# Side-chain swaps in a nanobody against a Deinococcus antitoxin-like protein

A helical glutamate, set among largely uncharged side chains, distinguished this site on the Antitoxin Xre/MbcA/ParS-like toxin-binding domain-containing protein from Deinococcus. However plausible, the structures and binding effects described here were computed, not measured.

Target: MTRGTSSIPATRLAANLHLLATVGLTTAQQVQLLGLDARAVRLALRTGLPLPVSPEQQQRIRSSVEIAQAVHVLYNRYPERWFTRENNRPPFDGQTPLAYVLAGGTAALVATHRSLLADLNGLFSTSLESRALAGSLPQPDIEVDASL

Starting nanobody: EVQLVESGGGLVQPGGSLRLSCAASGFTFDYHYMSWVRQAPGKGLEWVATINLFSSFIYYVDSVKGRFTISRDNAKKSLYLQMNSLRAEDTAVYYCARMNFGNFGNEAGLPLDHRGQGTLVTVSS

Predicted complex (target, then binder):
Amino acid sequence: MTRGTSSIPATRLAANLHLLATVGLTTAQQVQLLGLDARAVRLALRTGLPLPVSPEQQQRIRSSVEIAQAVHVLYNRYPERWFTRENNRPPFDGQTPLAYVLAGGTAALVATHRSLLADLNGLFSTSLESRALAGSLPQPDIEVDASL
Amino acid sequence: EVQLVESGGGLVQPGGSLRLSCAASGFTFDYHYMSWVRQAPGKGLEWVATINLFSSFIYYVDSVKGRFTISRDNAKKSLYLQMNSLRAEDTAVYYCARMNFGNFGNEAGLPLDHRGQGTLVTVSS
């Protein structure tokens, strides 16, 4: 159905693929995770033209971006390792998160995101640093004055 | 150049309401967790609320739960804080802040890399 199809701008596609690379996915794994055709992706990136995506592909893109950002927040020192380490917690139950999501598609991405959201809530609610915000923010703009 | 511009602060009586806005530019707004932080007179920064890319994760400090609502409009590149049932202890300069990758660590303090000039909220009878 053409009315249910949208497109993703090539610049946004490139940014999303780059984000997935920062969490350790190869180009092939990125394309497979999103349920995209590798040739279509390559053409869109070369030409700068938007890539048509189905509602399911759009859902995979959104879930994958949120997962990658959650991994960066939770595992900030080595975010590229999380997907490829065996994980005994539900829903992974001994699989790597990467194997889990590649095998289970959209439903596995949703379950993975839910697991990471629970971890984020635990992190924010128990972190001593979140209660005593240190004002050591860099000042890359014209003004930010951090104080304790 | 990353810019965050807060607005909507002012003087309000206890029990009153205000809505803060933040206009963002110079970065891909919908790829970042965004936060509101505040600094009361003579105090350090306090983390108030955080929202992720598509509003599927929202966190509030306990003192504002049930009274404050963080939201975002990615099409307008804007962040909001609806503040209801305001109390004197909510008096502070409120800052819109962008969350930084990789700074949410044990040693580096809070994972925020940019904030605006702030908007003053004064709750006084």

Numbering runs sequentially along each chain, without an antibody scheme. Every swap was made in the binder, and each candidate was built from and compared with the reference, the best design so far.

## 1. Y31L, Y33F, F104P

In CDR1, Y31 touched target R12, A15, N16 and Q69, and Y33 met target V73; in CDR3, F104 lay against target L123. Benchmarked against the start, this candidate ranked higher for predicted binding and became the reference.

The pose shifted. L31 packed against target A15, N16 and V65, F33 spread across target Q69, A70, V73 and L120, and P104 had no stable partner. Better nonpolar packing may have helped, though no swap was isolated.

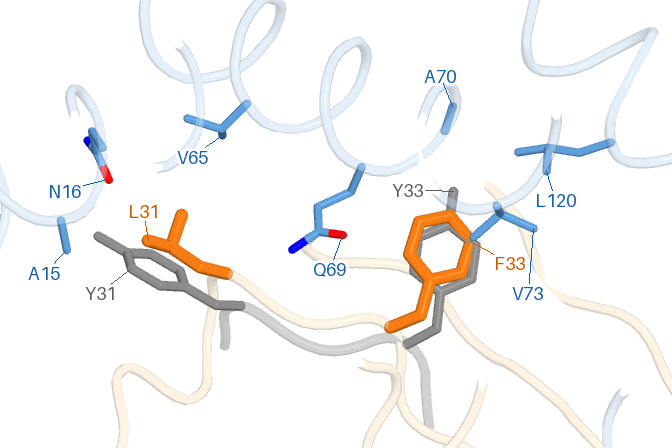
Y31L and Y33F (old side chains gray, new orange) with target residues including A15, V65, V73 and L120 (blue). Each close-up shows one of several predicted models, with close polar atoms joined by dashes; the text goes by what most predictions agree on, which may be fewer bonds.

## 2. F57G, A108I, L112R

F57 in CDR2 covered target L117, L120, N121 and F124. In CDR3, A108 lacked a steady partner and L112 met target L133 and L137. This binder was a far weaker predicted hit than the reference. No reliable pose emerged, but removing a ring and charging a nonpolar contact were both plausible costs.

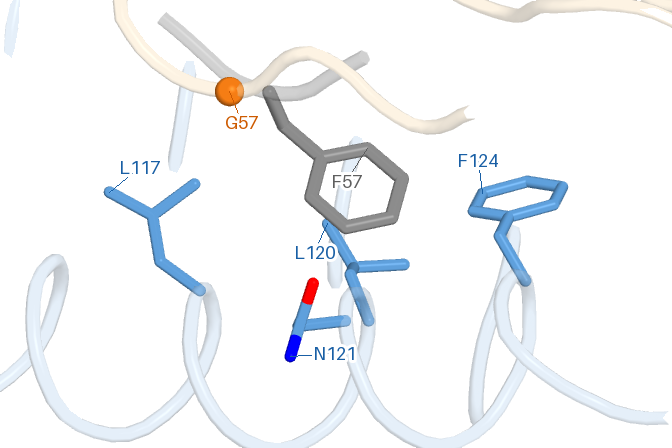
F57G with target L117, L120, N121 and F124.

## 3. F57L, G102R, L110F

F57 occupied the same patch, while CDR3 residues G102 and L110 grazed target H72 and S136, respectively. Predicted affinity after these swaps was greatly reduced, and the binder could not be placed with confidence. Leucine may have covered the patch poorly, or the enlarged CDR3 may have crowded the target.

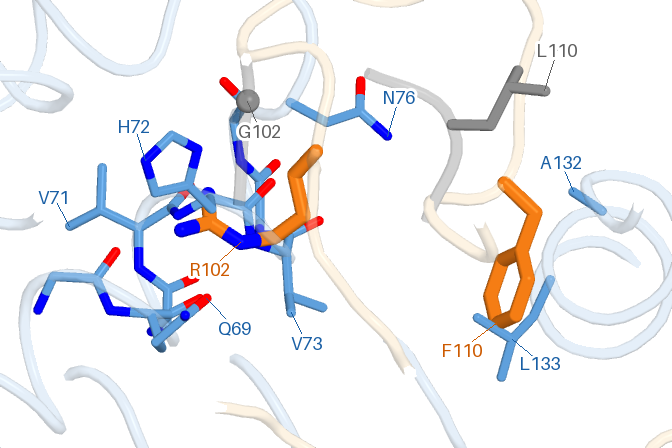
G102R and L110F laid onto the reference pose, with target residues including H72, A132 and L133.

## 4. L31G, M99I, F101P

L31 rested on target A15, N16 and V65. In CDR3, M99 met target V73, and F101 met target L19, T22, Q69 and H72. The computed effect on binding was strongly unfavorable. No dependable pose remained; lost leucine packing was one possible cause among three simultaneous changes.

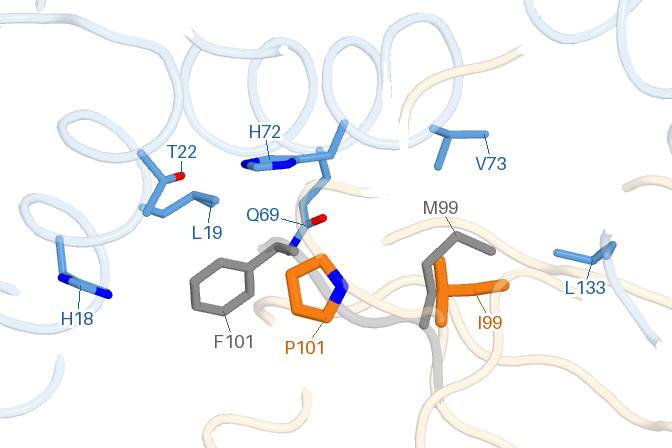
F101P and M99I laid onto the reference pose, with target residues including L19, H72 and V73.

## 5. F54Y

F54 in CDR2 lay across target R62, V65 and E66. Against the reference, the variant ranked about equally for predicted binding and was not kept. Y54 retained target R62 and E66 but lost V65 as the pose shifted, suggesting that the hydroxyl was tolerated without adding much.

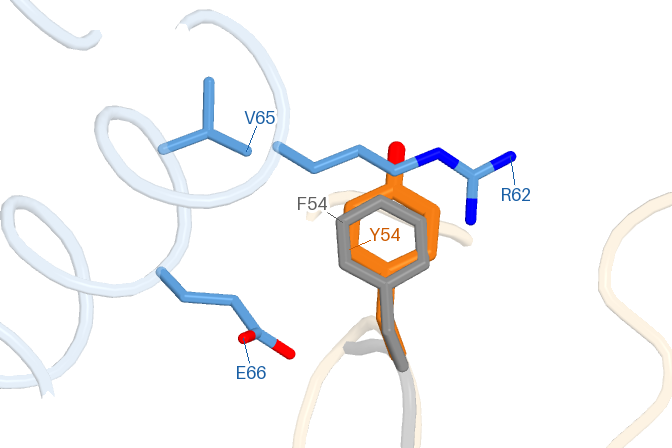
F54Y with target R62, V65 and E66.

## 6. A108L

A108 had no lasting target contact. The binder with A108L was a comparable predicted hit, so the reference stood. In a shifted pose, L108 reached target R131 and framework W47 reached target L128, apparently for little net benefit.

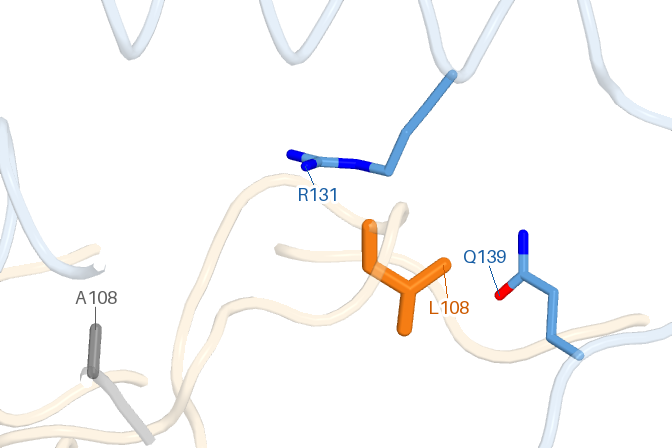
A108L with target R131 and Q139, the old binder laid onto the new pose.

## 7. L53I, A108G, L110K, D113K

L53 in CDR2 sat against target V65, E66 and Q69. In CDR3, A108 was unengaged, while L110 and D113 brushed target S136 and P138, respectively. Modelled affinity was reduced.

The pose moved and I53 lost target E66. G108 and K110 had no stable partners, and K113 only grazed target E143. Isoleucine's branching near the backbone may have fitted less well, although the other swaps could have contributed.

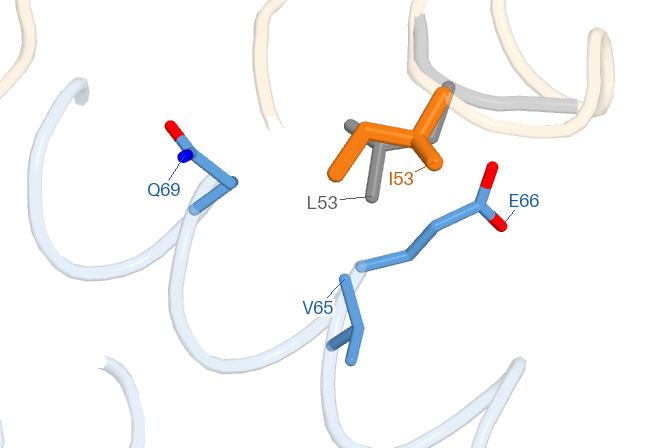
L53I with target V65, E66 and Q69.

## 8. L31P, N52Y, S56Q, L112I

Besides its packing, L31 made a backbone hydrogen bond to target Q69. In CDR2, N52 skimmed target E66, H113 and L117, and S56 hydrogen-bonded to E66. Binder L112 met target L133 and L137. The predicted effect on binding was severely unfavorable, with no trustworthy pose. Proline may have distorted CDR1, or the larger CDR2 residues may have lacked room.

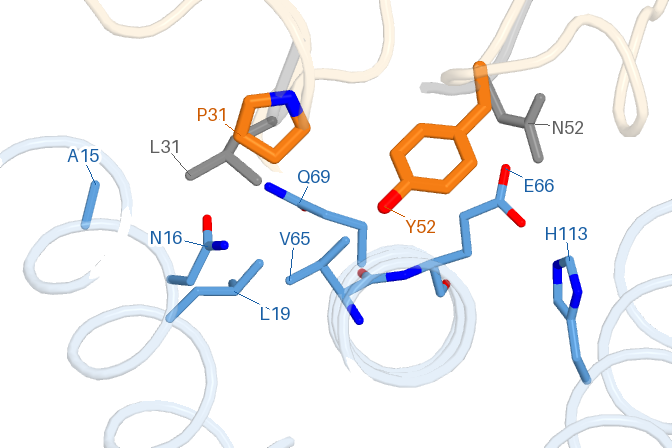
L31P and N52Y laid onto the reference pose, with target residues including N16, E66 and H113.

## 9. F101P, G105R, N106S

F101 contacted target L19, T22, Q69 and H72; its CDR3 neighbours G105 and N106 had no steady partners. This candidate ranked above the reference for predicted binding and replaced it.

In the shifted pose, P101 packed only on target H72, while R105 and S106 stayed unengaged. The contacts did not explain the gain, which might have reflected loop shape.

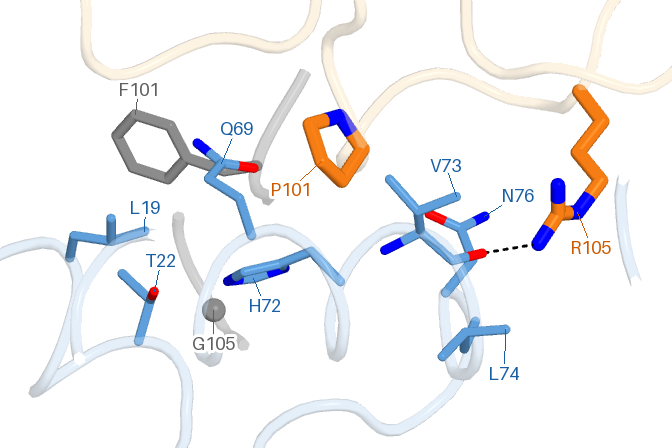
F101P and G105R with target residues including L19, H72 and N76.

## 10. N103D

N103 in CDR3 lightly touched target N76. The binder with N103D was a weaker predicted hit than the reference. The pose moved and D103 held no contact, so the new charge may have unsettled the loop in this background.

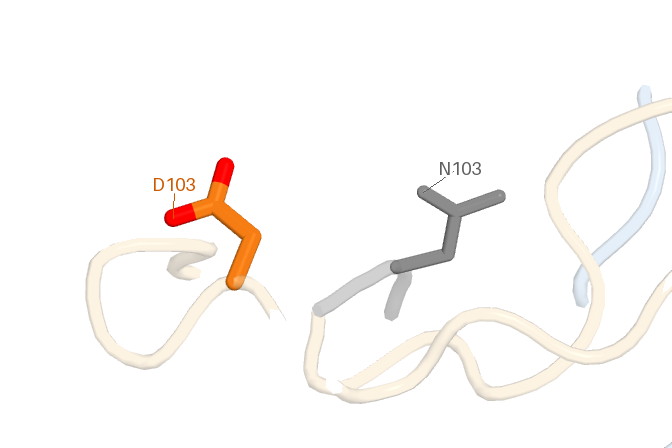
N103D, the old binder laid onto the new pose, with no target residue close enough to draw.

## 11. A108L

A108, now in a remodelled CDR3, still lacked a stable partner. Predicted affinity improved, and the candidate became the reference. L108 merely grazed target R131, but binder R105 gained packing on target N76. Since this swap was neutral in candidate 6, its benefit probably depended on the surrounding loop.

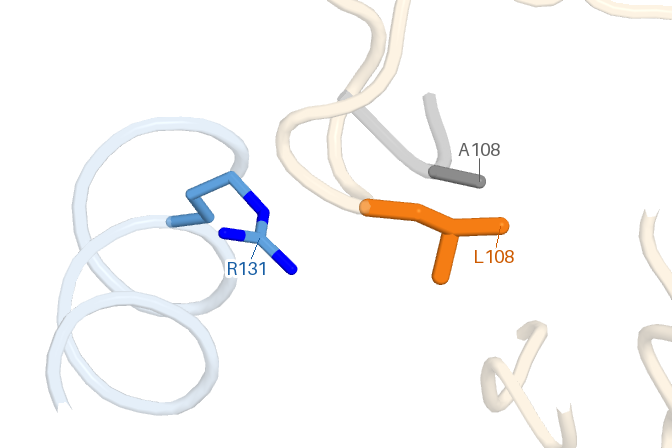
A108L with target R131.

## 12. P101L, R105N, S106D

P101 lay on target Q69 and H72, with a backbone hydrogen bond to N76. Binder R105 met target N76 and bonded to the V73 backbone, while binder S106 brushed target G135. The computed effect on binding was unfavorable.

The pose shifted, L101 kept only target H72, and N105 and D106 had no steady contacts. Losing the loop's hydrogen bonds was a likely cost.

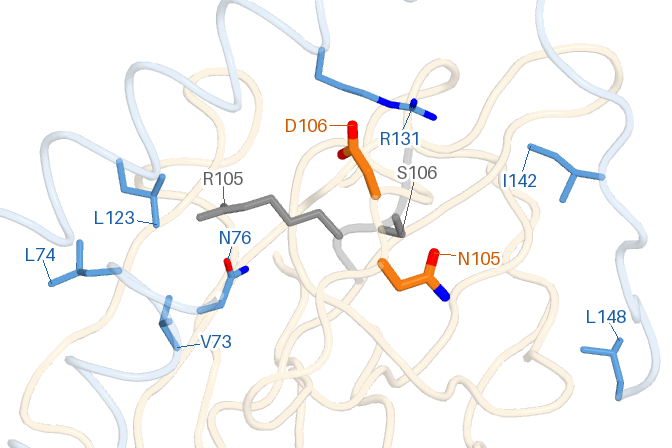
R105N and S106D with target residues including V73, N76 and R131.

## 13. F54H, S56K, P101N

F54 covered target R62, V65 and E66; S56 skimmed target E66, H113 and L117; and P101 met target Q69, H72 and N76. The variant ranked far below the reference for predicted binding and had no reliable pose. Lysine may have been too long, or the more polar residues at 54 and 101 may have packed poorly.

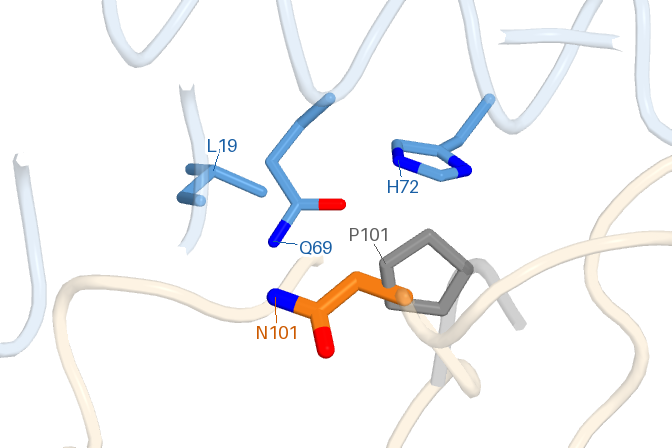
P101N laid onto the reference pose, with target L19, Q69 and H72.

## 14. N52Q

N52 hydrogen-bonded to target E66. The binder with N52Q was a much weaker predicted hit. Yet Q52 bonded to target H113 and the E66 backbone, so the contacts alone did not explain the drop. The extra methylene may have strained a tight fit.

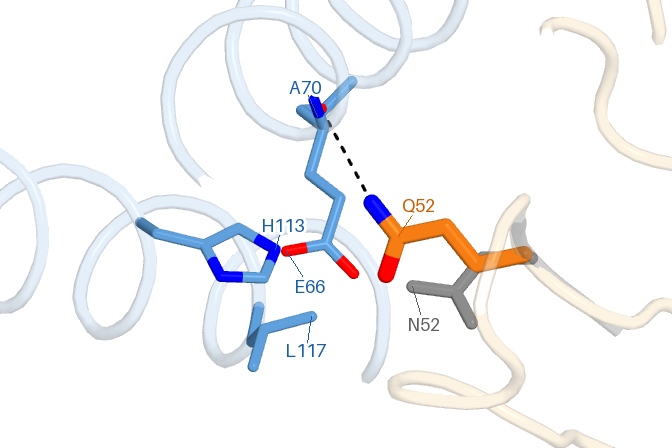
N52Q with target E66, A70, H113 and L117.

## 15. D30E, P101V, R105G, L110H

D30 in CDR1 formed a salt bridge with target R12. Binder P101 and R105 together held target Q69, H72, V73 and N76, and binder L110 rested on target F124. Expected affinity fell sharply.

In a shifted pose, E30 kept the bridge and V101 still packed, but the hydrogen bonds from 101 and 105 vanished, and H110 moved to target S136. Weaker CDR3 anchoring was a plausible cause.

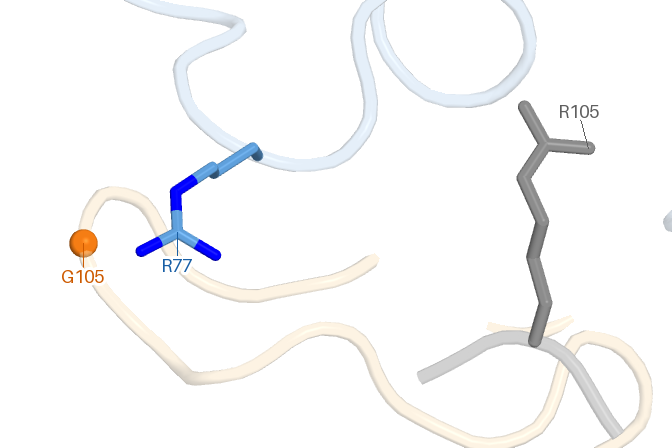
R105G with target R77, the old binder laid onto the new pose.

## 16. H32Y, N52S, F54Y, N103D

H32 in CDR1 grazed target Q69, N52 bonded to target E66, F54 covered target R62, V65 and E66, and the N103 backbone bonded to target N76. The predicted effect on binding was favorable, and all four swaps were kept.

S52 preserved the bond to target E66, Y54 added one through its backbone, and binder S56 gained one to target H113. Y32 remained marginal, while binder D103 and R105 lost contacts with target N76. The smaller serine may have let CDR2 settle, but credit could not be assigned: alone, F54Y had been neutral and N103D unfavorable.

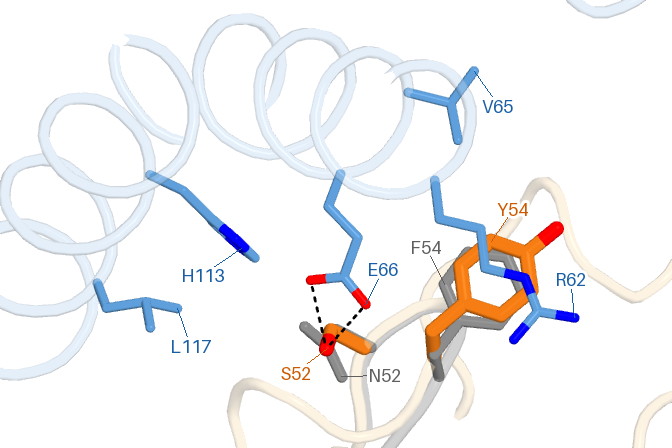
F54Y and N52S with target R62, V65, E66, H113 and L117.

## What the predictions favored

Candidate 16 was the best overall, with a confidently modelled interface and far better predicted binding than the start. It carried Y31L, H32Y, Y33F, N52S, F54Y, F101P, N103D, F104P, G105R, N106S and A108L.

Final nanobody: EVQLVESGGGLVQPGGSLRLSCAASGFTFDLYFMSWVRQAPGKGLEWVATISLYSSFIYYVDSVKGRFTISRDNAKKSLYLQMNSLRAEDTAVYYCARMNPGDPRSELGLPLDHRGQGTLVTVSS

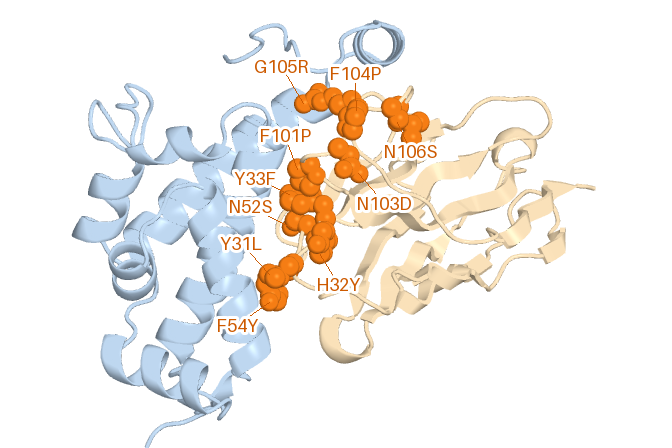
The final complex, target pale blue and binder pale orange, with side chains that differ from the start as orange spheres.

The predictions favored nonpolar packing around a compact polar centre. Serines at binder positions 52 and 56 hydrogen-bonded to target E66, flanked by binder L53 and either phenylalanine or tyrosine at 54. In CDR1, acidic D30 paired with target R12, while hydrophobic L31 and F33 covered target A15, V65, V73 and L120. The ring of binder F57 spanned target L117, L120 and F124, with binder W47, T50, Y59 and L110 also gathered on F124. In CDR3, P101, R105 and L108 were favored in combination despite sparse contacts.

The clearest thing to avoid was a side chain longer than asparagine at binder position 52. Replacing F57, putting glycine or proline at 31, enlarging 56, or replacing P101 and R105 together also accompanied poorer predicted binding, though always alongside other swaps.